# Nanobody substitutions at a helical site on a DUF4890 protein

A lone tryptophan sits among the aliphatic and charged side chains of a largely helical site on the target, a DUF4890 domain-containing protein from an unclassified Sphingobacterium. The structures and binding effects described here are computed estimates, still to be confirmed by experiment.

Target sequence: MKKLLSIAFAAALTVGVASAQETKPAERDYFIAKNVTESIVKSLTEKLALTKPQQDSIAKHVLISAKQETDILEAQGVAIKTKREQQEANLKARTAKVKTFLTKEQLDKWAKISKEEEEEEN

Starting nanobody: QVQLAESGGGLVQAGGSLRLSCAASGRTSGNYPDGWFRQAPGKERDFVAGISVLSDNTYYADSVKGRFTITRDNYKNTLYLQMDSLKPEDTAVYYCKGYRFRPSDVTSPPVWGQGTLVTVSS

Folding the sequences together gives this model.
């Protein structure tokens, strides 16, 4: 079975709005967003030598964006293409905001790391 | 790049115990495996247990609470799942999940191990 990167699969399986919110634990969704956020902050800290204030600011914004991803995924009545465009916009905004917390030197390191990303494989 | 290797699966009688391990390897990975999932034949991959990336908070699916214990050895970069009081319903391929940071869009998509089969006979 092909695993889809499927925001649409989860949305298609959503039980009615009120019922879905009651049957889908908010703590699990928060846990997922929290761990994604923590993995990003940990990775950026190791790669860019983030200060504690930078870590805290980035964590706050990335968590908001990760929760927004859940909202996009679970929206009912939204076409798959639209959800992908909304998530693309969400990620662009996340990236732009994160960069506002960085020094010039850290931004230069980021540009180099991003070039190297294209060659990394599992 | 993070690579994950599960081990410890096998055949066990109901009531028995198994301990799964997930060893994470790769270049200076800042991301630990953080969770166990399982997939029974014909079913979707289900959450089993998780642990916070930056703390020791743990989370369990209701079906395994009190029987399974997730732990992490940060020195060995290894995630464990102690499974006690096993039931035939626990029969599944067990996967660990970690992360692979992507700087270009500030995401941390999941990385999965190959899976280890657990079969619980009655």
């Amino acid at each position: 079975m092909k695993k889809l990167l499927s925001i649409a699969f989860a949305a298609a399986l959503t039980v009615g709005v009120a019922s879905a919110q009651e049957t889908k634990p908010a703590e699990r969704d928060y846990f997922i967003a929290k761990n994604v956020t923590e993995s990003i902050v940990k990775s950026l800290t190791e790669k860019l030598a983030l200060t504690k204030p930078q870590q805290d600011s980035i964590a706050k914004h990335v968590l908001i964006s990760a929760k927004q991803e859940t909202d996009i995924l679970e929206a009912q009545g939204v076409a798959i293409k639209t959800k992908r465009e909304q998530q693309e916009a969400n990620l662009k905004a996340r990236t732009a905001k994160v960069k506002t917390f960085l020094t010039k030197e850290q931004l230069d390191k980021w540009a180099k790391i991003s070039k190297e990303e294209e060659e990394e494989e599992n | 790049q993070v690579q994950l290797a599960e081990s410890g699966g096998g055949l066990v009688q109901a009531g028995g115990s198994l301990r799964l391990s997930c060893a994470a390897s790769g270049r200076t990975s800042g991301n630990y495996p953080d969770g166990w999932f399982r997939q029974a034949p014909g079913k979707e991959r289900d959450f089993v247990a998780g642990i916070s990336v930056l703390s020791d908070n743990t989370y369990y699916a209701d079906s395994v609470k009190g029987r399974f214990t997730i732990t992490r050895d940060n020195y060995k970069n290894t995630l464990y799942l102690q499974m006690d009081s096993l039931k035939p319903e626990d029969t599944a391929v067990y996967y660990c999940k970690g992360y692979r940071f992507r700087p270009s869009d500030v995401t941390s998509p999941p990385v999965w191990g190959q899976g280890t089969l657990v079969t619980v006979s009655s």

Numbering is sequential along each chain and follows no antibody scheme. Initially, the binder's CDR3 reaches that tryptophan, target W110, while CDR2 lies along target F31 to K42. Each variant is built on the template, the best design so far, and compared with it.

## S29D and D105R

Together, these substitutions leave predicted affinity about the same, and neither is kept. In CDR1, D29 forms a salt bridge with target K47, where serine only grazed target E46. In CDR3, R105 trades packing against target L91 for a salt bridge with target E88. New charge pairs need not bring a net gain, perhaps because these groups are already well solvated.

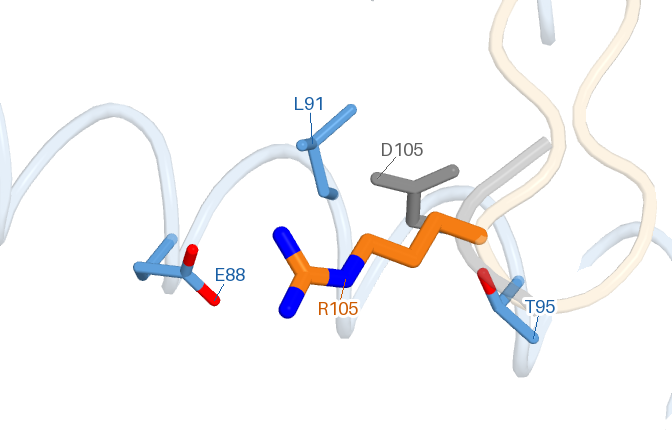
Binder D105R, with the old side chain in gray, the new one in orange, and target E88, L91 and T95 in blue. Only one of the repeated predictions is pictured each time, with dashes for its possible hydrogen bonds; a bond that most other predictions lack is treated as absent in the text.

## I51Y and F101Y

The predicted effect is strongly negative. In the template, the backbone of CDR2 residue I51 hydrogen-bonds to target N35, and F101 in CDR3 rests against target I40, S43, L44 and K47. The variant cannot be placed reliably on the target. Extra bulk at 51 or a hydroxyl in the largely nonpolar surroundings of 101 could be responsible.

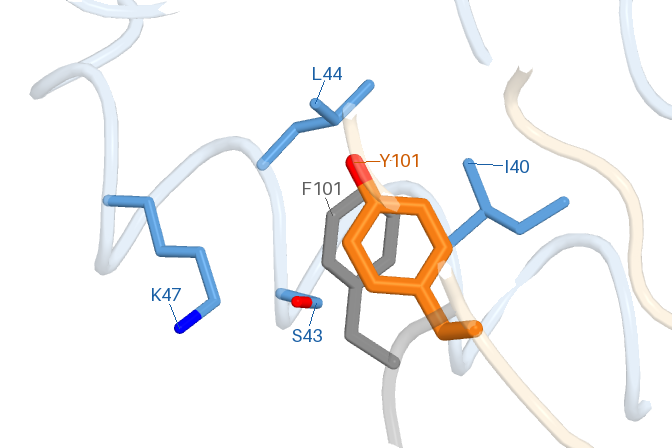
Binder F101Y with target I40, S43, L44 and K47.

## G50N and R102P

Predicted affinity is much lower. N50 in CDR2 gains packing against target F31 and a hydrogen bond to target N35, but P102 in CDR3 replaces a salt bridge to target E117 with contact against target L44. The binder shifts, and its V53 loses hold of target E38. The lost charge and proline's constrained backbone are plausible costs, although G50N may contribute.

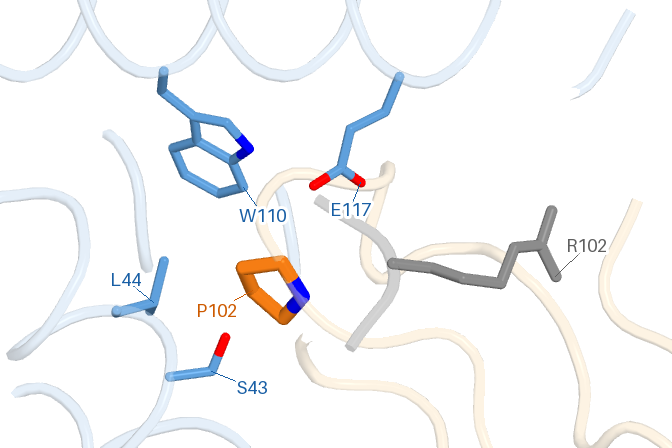
Binder R102P with target S43, L44, W110 and E117.

## I51V

The predicted effect is neutral, and the template keeps isoleucine. Both residues bond to target N35 through the backbone, which probably explains why a slightly shorter side chain matters little.

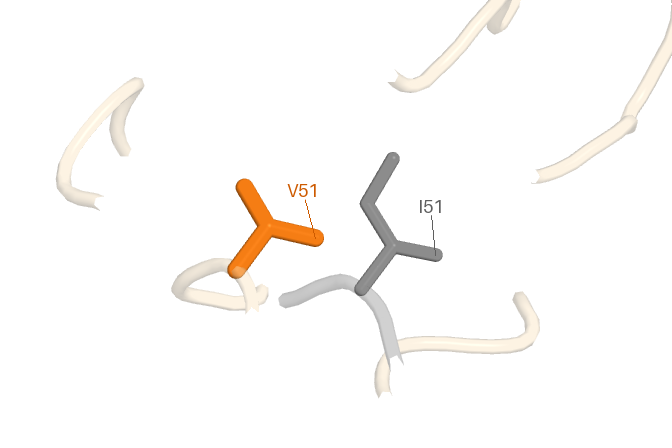
Binder I51V, with no target residue near enough to be drawn.

## Y99G and S104R

This CDR3 pair gives far lower predicted affinity. Template Y99 lies against target N35, V36 and S39, while S104 hydrogen-bonds to target E117. No dependable complex emerges for the variant. Glycine would remove the packing at 99 and loosen the loop, but this pair alone cannot assign the cause.

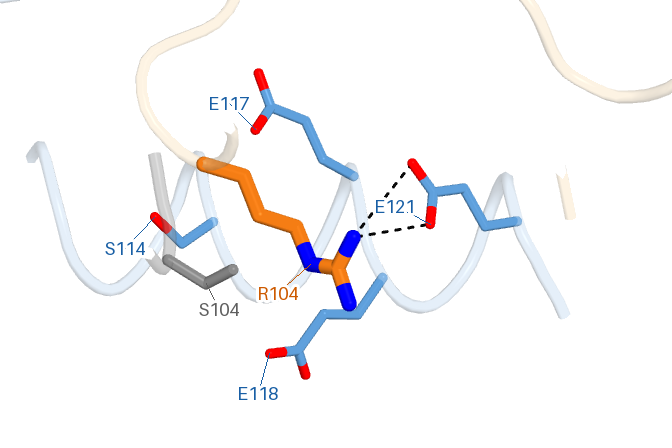
Binder S104R with target S114, E117, E118 and E121.

## P103L and T107I

Here the predicted effect is negative. In CDR3, L103 retains proline's contact with target W110 and I113, whereas I107 only brushes target L91, against which threonine packed. The binder moves, losing backbone hydrogen bonds from its V53 to target N35 and from its V106 to target R94. The pair may unseat the loops despite adding hydrophobic surface.

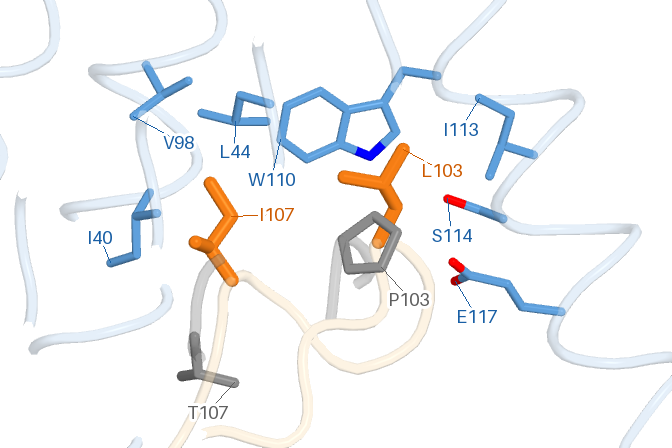
Binder P103L and T107I with target residues including I40, L44, W110, I113 and E117.

## G30A and S108D

These substitutions lower predicted affinity sharply. In the template, G30 in CDR1 skims target E46, and S108 in CDR3 hydrogen-bonds to target S39 while touching target I40. The variant's placement is uncertain. A carboxylate beside isoleucine could be costly to bury, though its effect cannot be separated from alanine's.

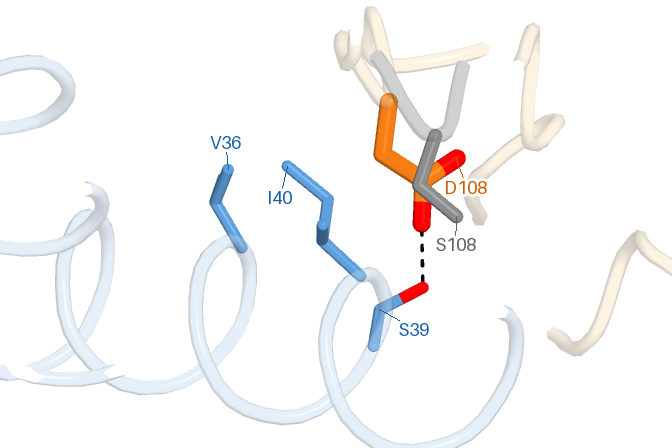
Binder S108D with target V36, S39 and I40.

## D34W and F101W

The two tryptophans have a large negative predicted effect. They replace D34 in CDR1, which hydrogen-bonds to target N35, and the phenyl ring that packs against target I40 and L44. Crowding at either position is plausible, but there is no trustworthy model of the new contacts.

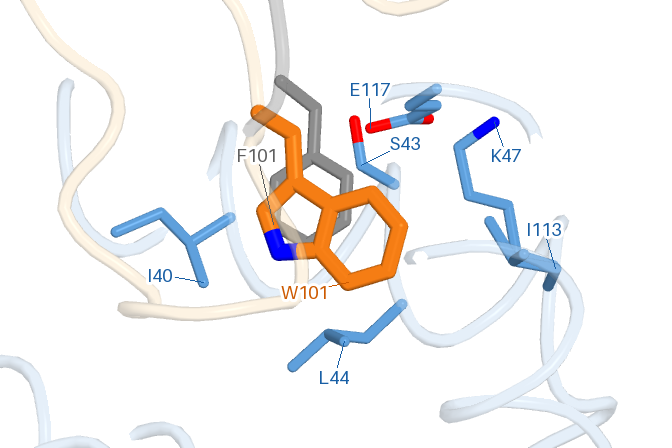
Binder F101W with target I40, S43, L44, K47, I113 and E117.

## F101I

Predicted affinity is lower with this single substitution. Binder I101 touches target S39 in place of the patch formed by target I40, S43, L44 and K47. The binder repositions, and its S108 loses the hydrogen bond to target S39. Hydrophobicity alone seems insufficient: the reach and flat shape of phenylalanine probably matter.

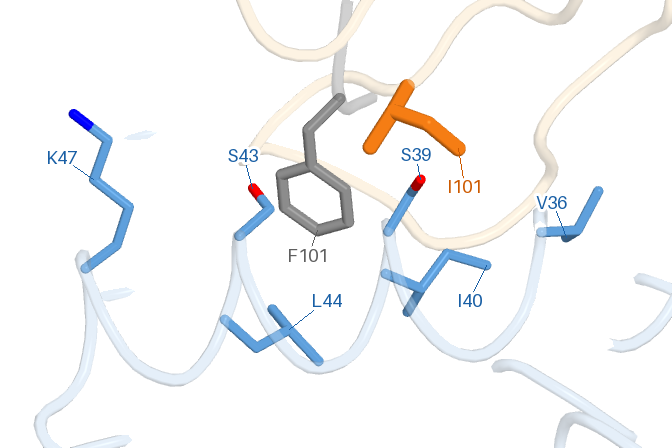
Binder F101I with target V36, S39, I40, S43, L44 and K47.

## Y99K and F101W

The predicted effect of this pair is strongly negative, and no credible binding arrangement is found. Lysine would bring a charge to where tyrosine covers target V36, while tryptophan would enlarge the ring beside target I40 and L44. Either could disrupt CDR3 packing.

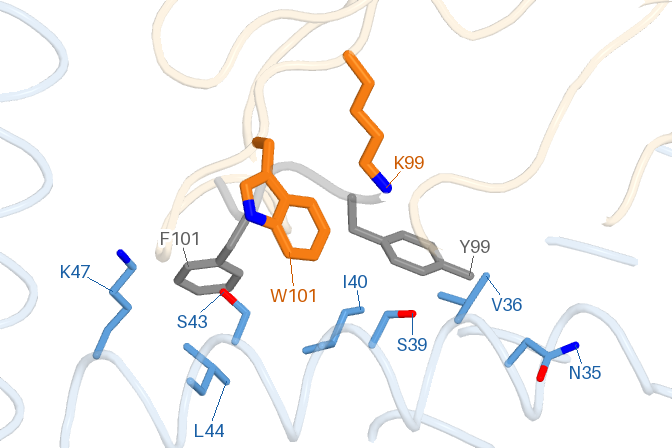
Binder Y99K and F101W with target N35, V36, S39, I40, S43, L44 and K47.

## T107L

Leucine here makes predicted affinity much lower. Template T107 packs against target L91, but the variant yields no reliable complex to explain the loss. Together with the earlier variant containing T107I, this suggests that larger hydrophobic side chains fit poorly at this position.

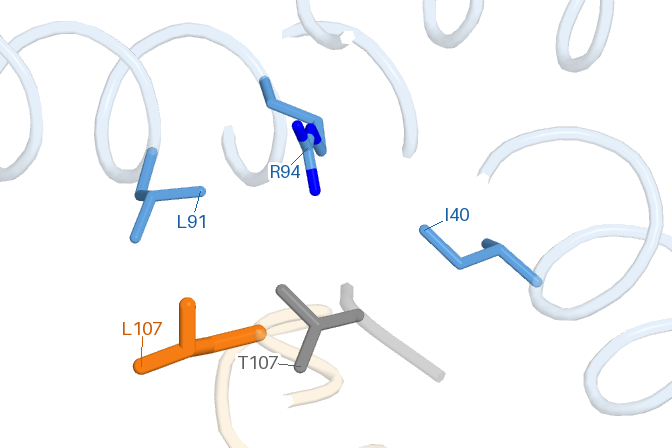
Binder T107L with target I40, L91 and R94.

## S104R

On its own, S104R has a positive predicted effect and enters the template. Serine's hydrogen bonds to target E117 give way to packing and a salt bridge with target E118, while binder R27 now pairs with target E117. A long, positive side chain appears to suit this acidic stretch. The earlier loss with Y99G and S104R therefore points to the glycine.

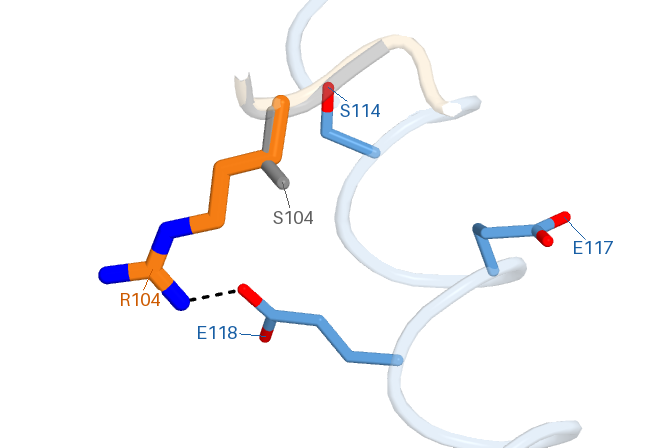
Binder S104R with target S114, E117 and E118.

## G30R and R104N

Against the updated template, predicted affinity is far lower, and the bound arrangement is unresolved. Asparagine at 104 cannot maintain the salt bridge to target E118. Arginine at 30 adds considerable bulk near target E46 and might be repelled by target K47. Either substitution could contribute.

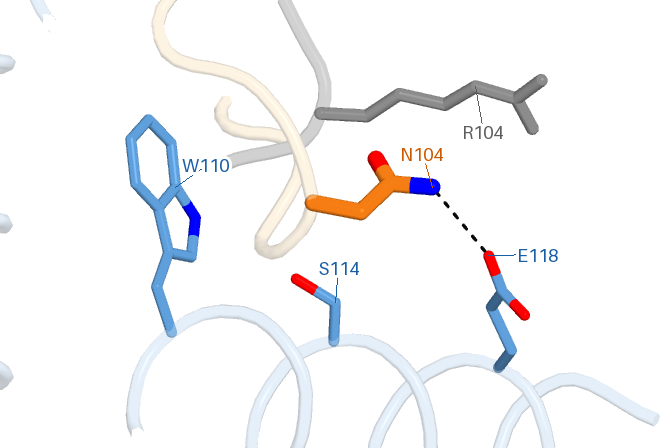
Binder R104N with target W110, S114 and E118.

## N57D and P103L

Predicted affinity is higher, and both substitutions are carried forward. In CDR2, N57 had no stable contact, and D57 only just reaches target F31 and K34, whose positive charge may attract it. Binder L103 keeps the packing against target W110 and I113, while its backbone hydrogen bond moves from target W110 to E117. As the binder shifts, its Y59 gains contact with target E27 and R28, although salt bridges from its R27 and D62 are lost.

P103L also appeared in an unfavorable variant, with T107I and without R104, so its own contribution remains uncertain.

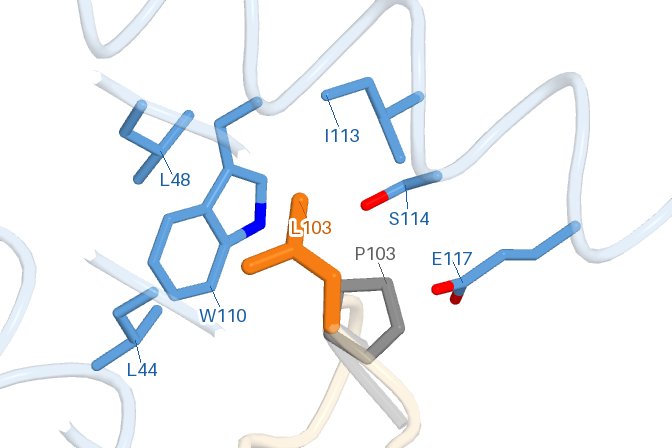
Binder P103L with target L44, L48, W110, I113, S114 and E117.

## G30D and Y99L

The predicted effect is positive, and this variant becomes the template. Binder G30 had come to make backbone hydrogen bonds with target S39 and E46. D30 instead hydrogen-bonds to target S43 and forms a salt bridge with target K47, despite the nearby negative charges of target E46 and E117.

Binder L99 preserves tyrosine's packing against target V36 and S39 and also touches target N35, suggesting that a ring is unnecessary there. Binder Y32 gains a hydrogen bond to target S43. Neither substitution can be credited alone.

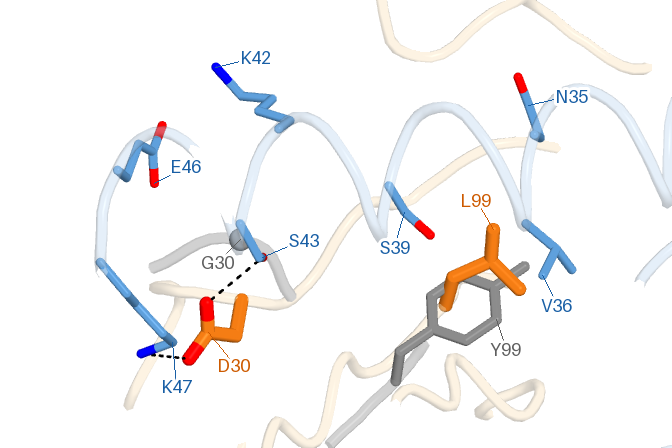
Binder G30D and Y99L with target N35, V36, S39, K42, S43, E46 and K47.

## S52T

Predicted affinity is essentially unchanged, so serine stays. In CDR2, threonine exchanges a hydrogen bond to target K34 for packing against target F31, K34, N35 and E38. The added surface may simply offset the lost polar contact.

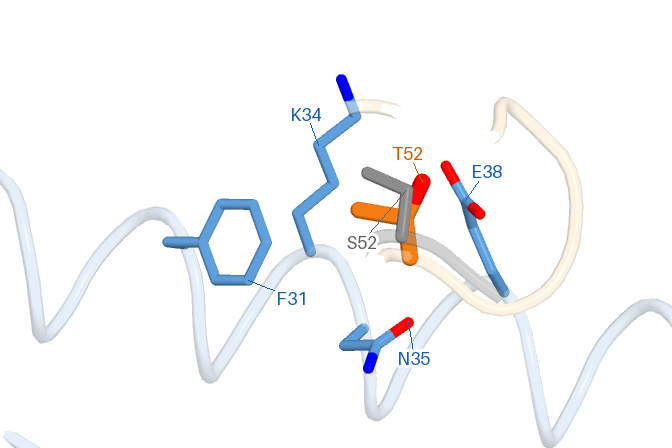
Binder S52T with target F31, K34, N35 and E38.

## G30D, N57D, Y99L, P103L and S104R combined

The best design overall carries these five substitutions. Its predicted affinity is much higher than that of the starting nanobody, and its interface is modelled with confidence.

Final nanobody: QVQLAESGGGLVQAGGSLRLSCAASGRTSDNYPDGWFRQAPGKERDFVAGISVLSDDTYYADSVKGRFTITRDNYKNTLYLQMDSLKPEDTAVYYCKGLRFRLRDVTSPPVWGQGTLVTVSS

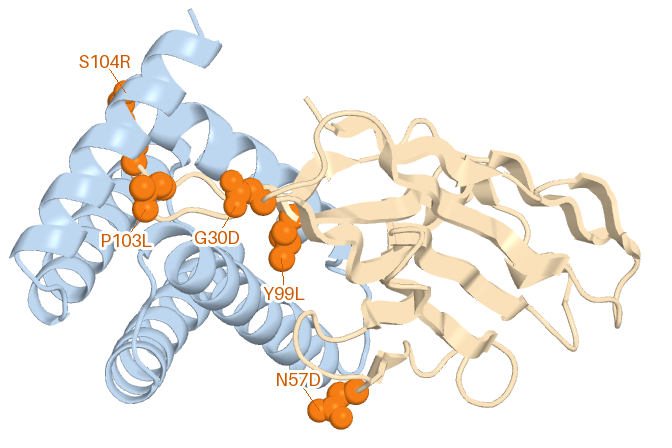
The final complex, with the target in pale blue, the binder in pale orange, and side chains that differ from the start as orange spheres.

## What this target asks of a binder

The predictions favor a CDR3 with closely fitted hydrophobic side chains. Binder F101 covers target I40 and L44, and no variant replacing it does as well. Position 99 appears to need a packing side chain, such as leucine or tyrosine, against target V36. Binder L103 and V106 engage target W110, while the small T107 and S108 meet target L91 and S39, respectively.

Around this core, the favored design places binder D30 beside target S43 and K47, and arginines at 27, 102 and 104 near the target's acidic end. Their partners vary: in the final model, binder R27 and R102 pair with target E120 and E121, respectively, while R104 makes only a backbone hydrogen bond to target E117. CDR2 holds target N35 and E38 through backbone hydrogen bonds and packing, and tolerates conservative substitutions at 51 and 52.

The clearest substitutions to avoid are F101I and T107L, each unfavorable alone, followed by Y99G. Larger rings at 34, 51 or 101, lysine at 99, proline at 102 and aspartate at 108 are suspect only from paired substitutions. Throughout, added bulk or an extra salt bridge does not by itself ensure higher predicted affinity.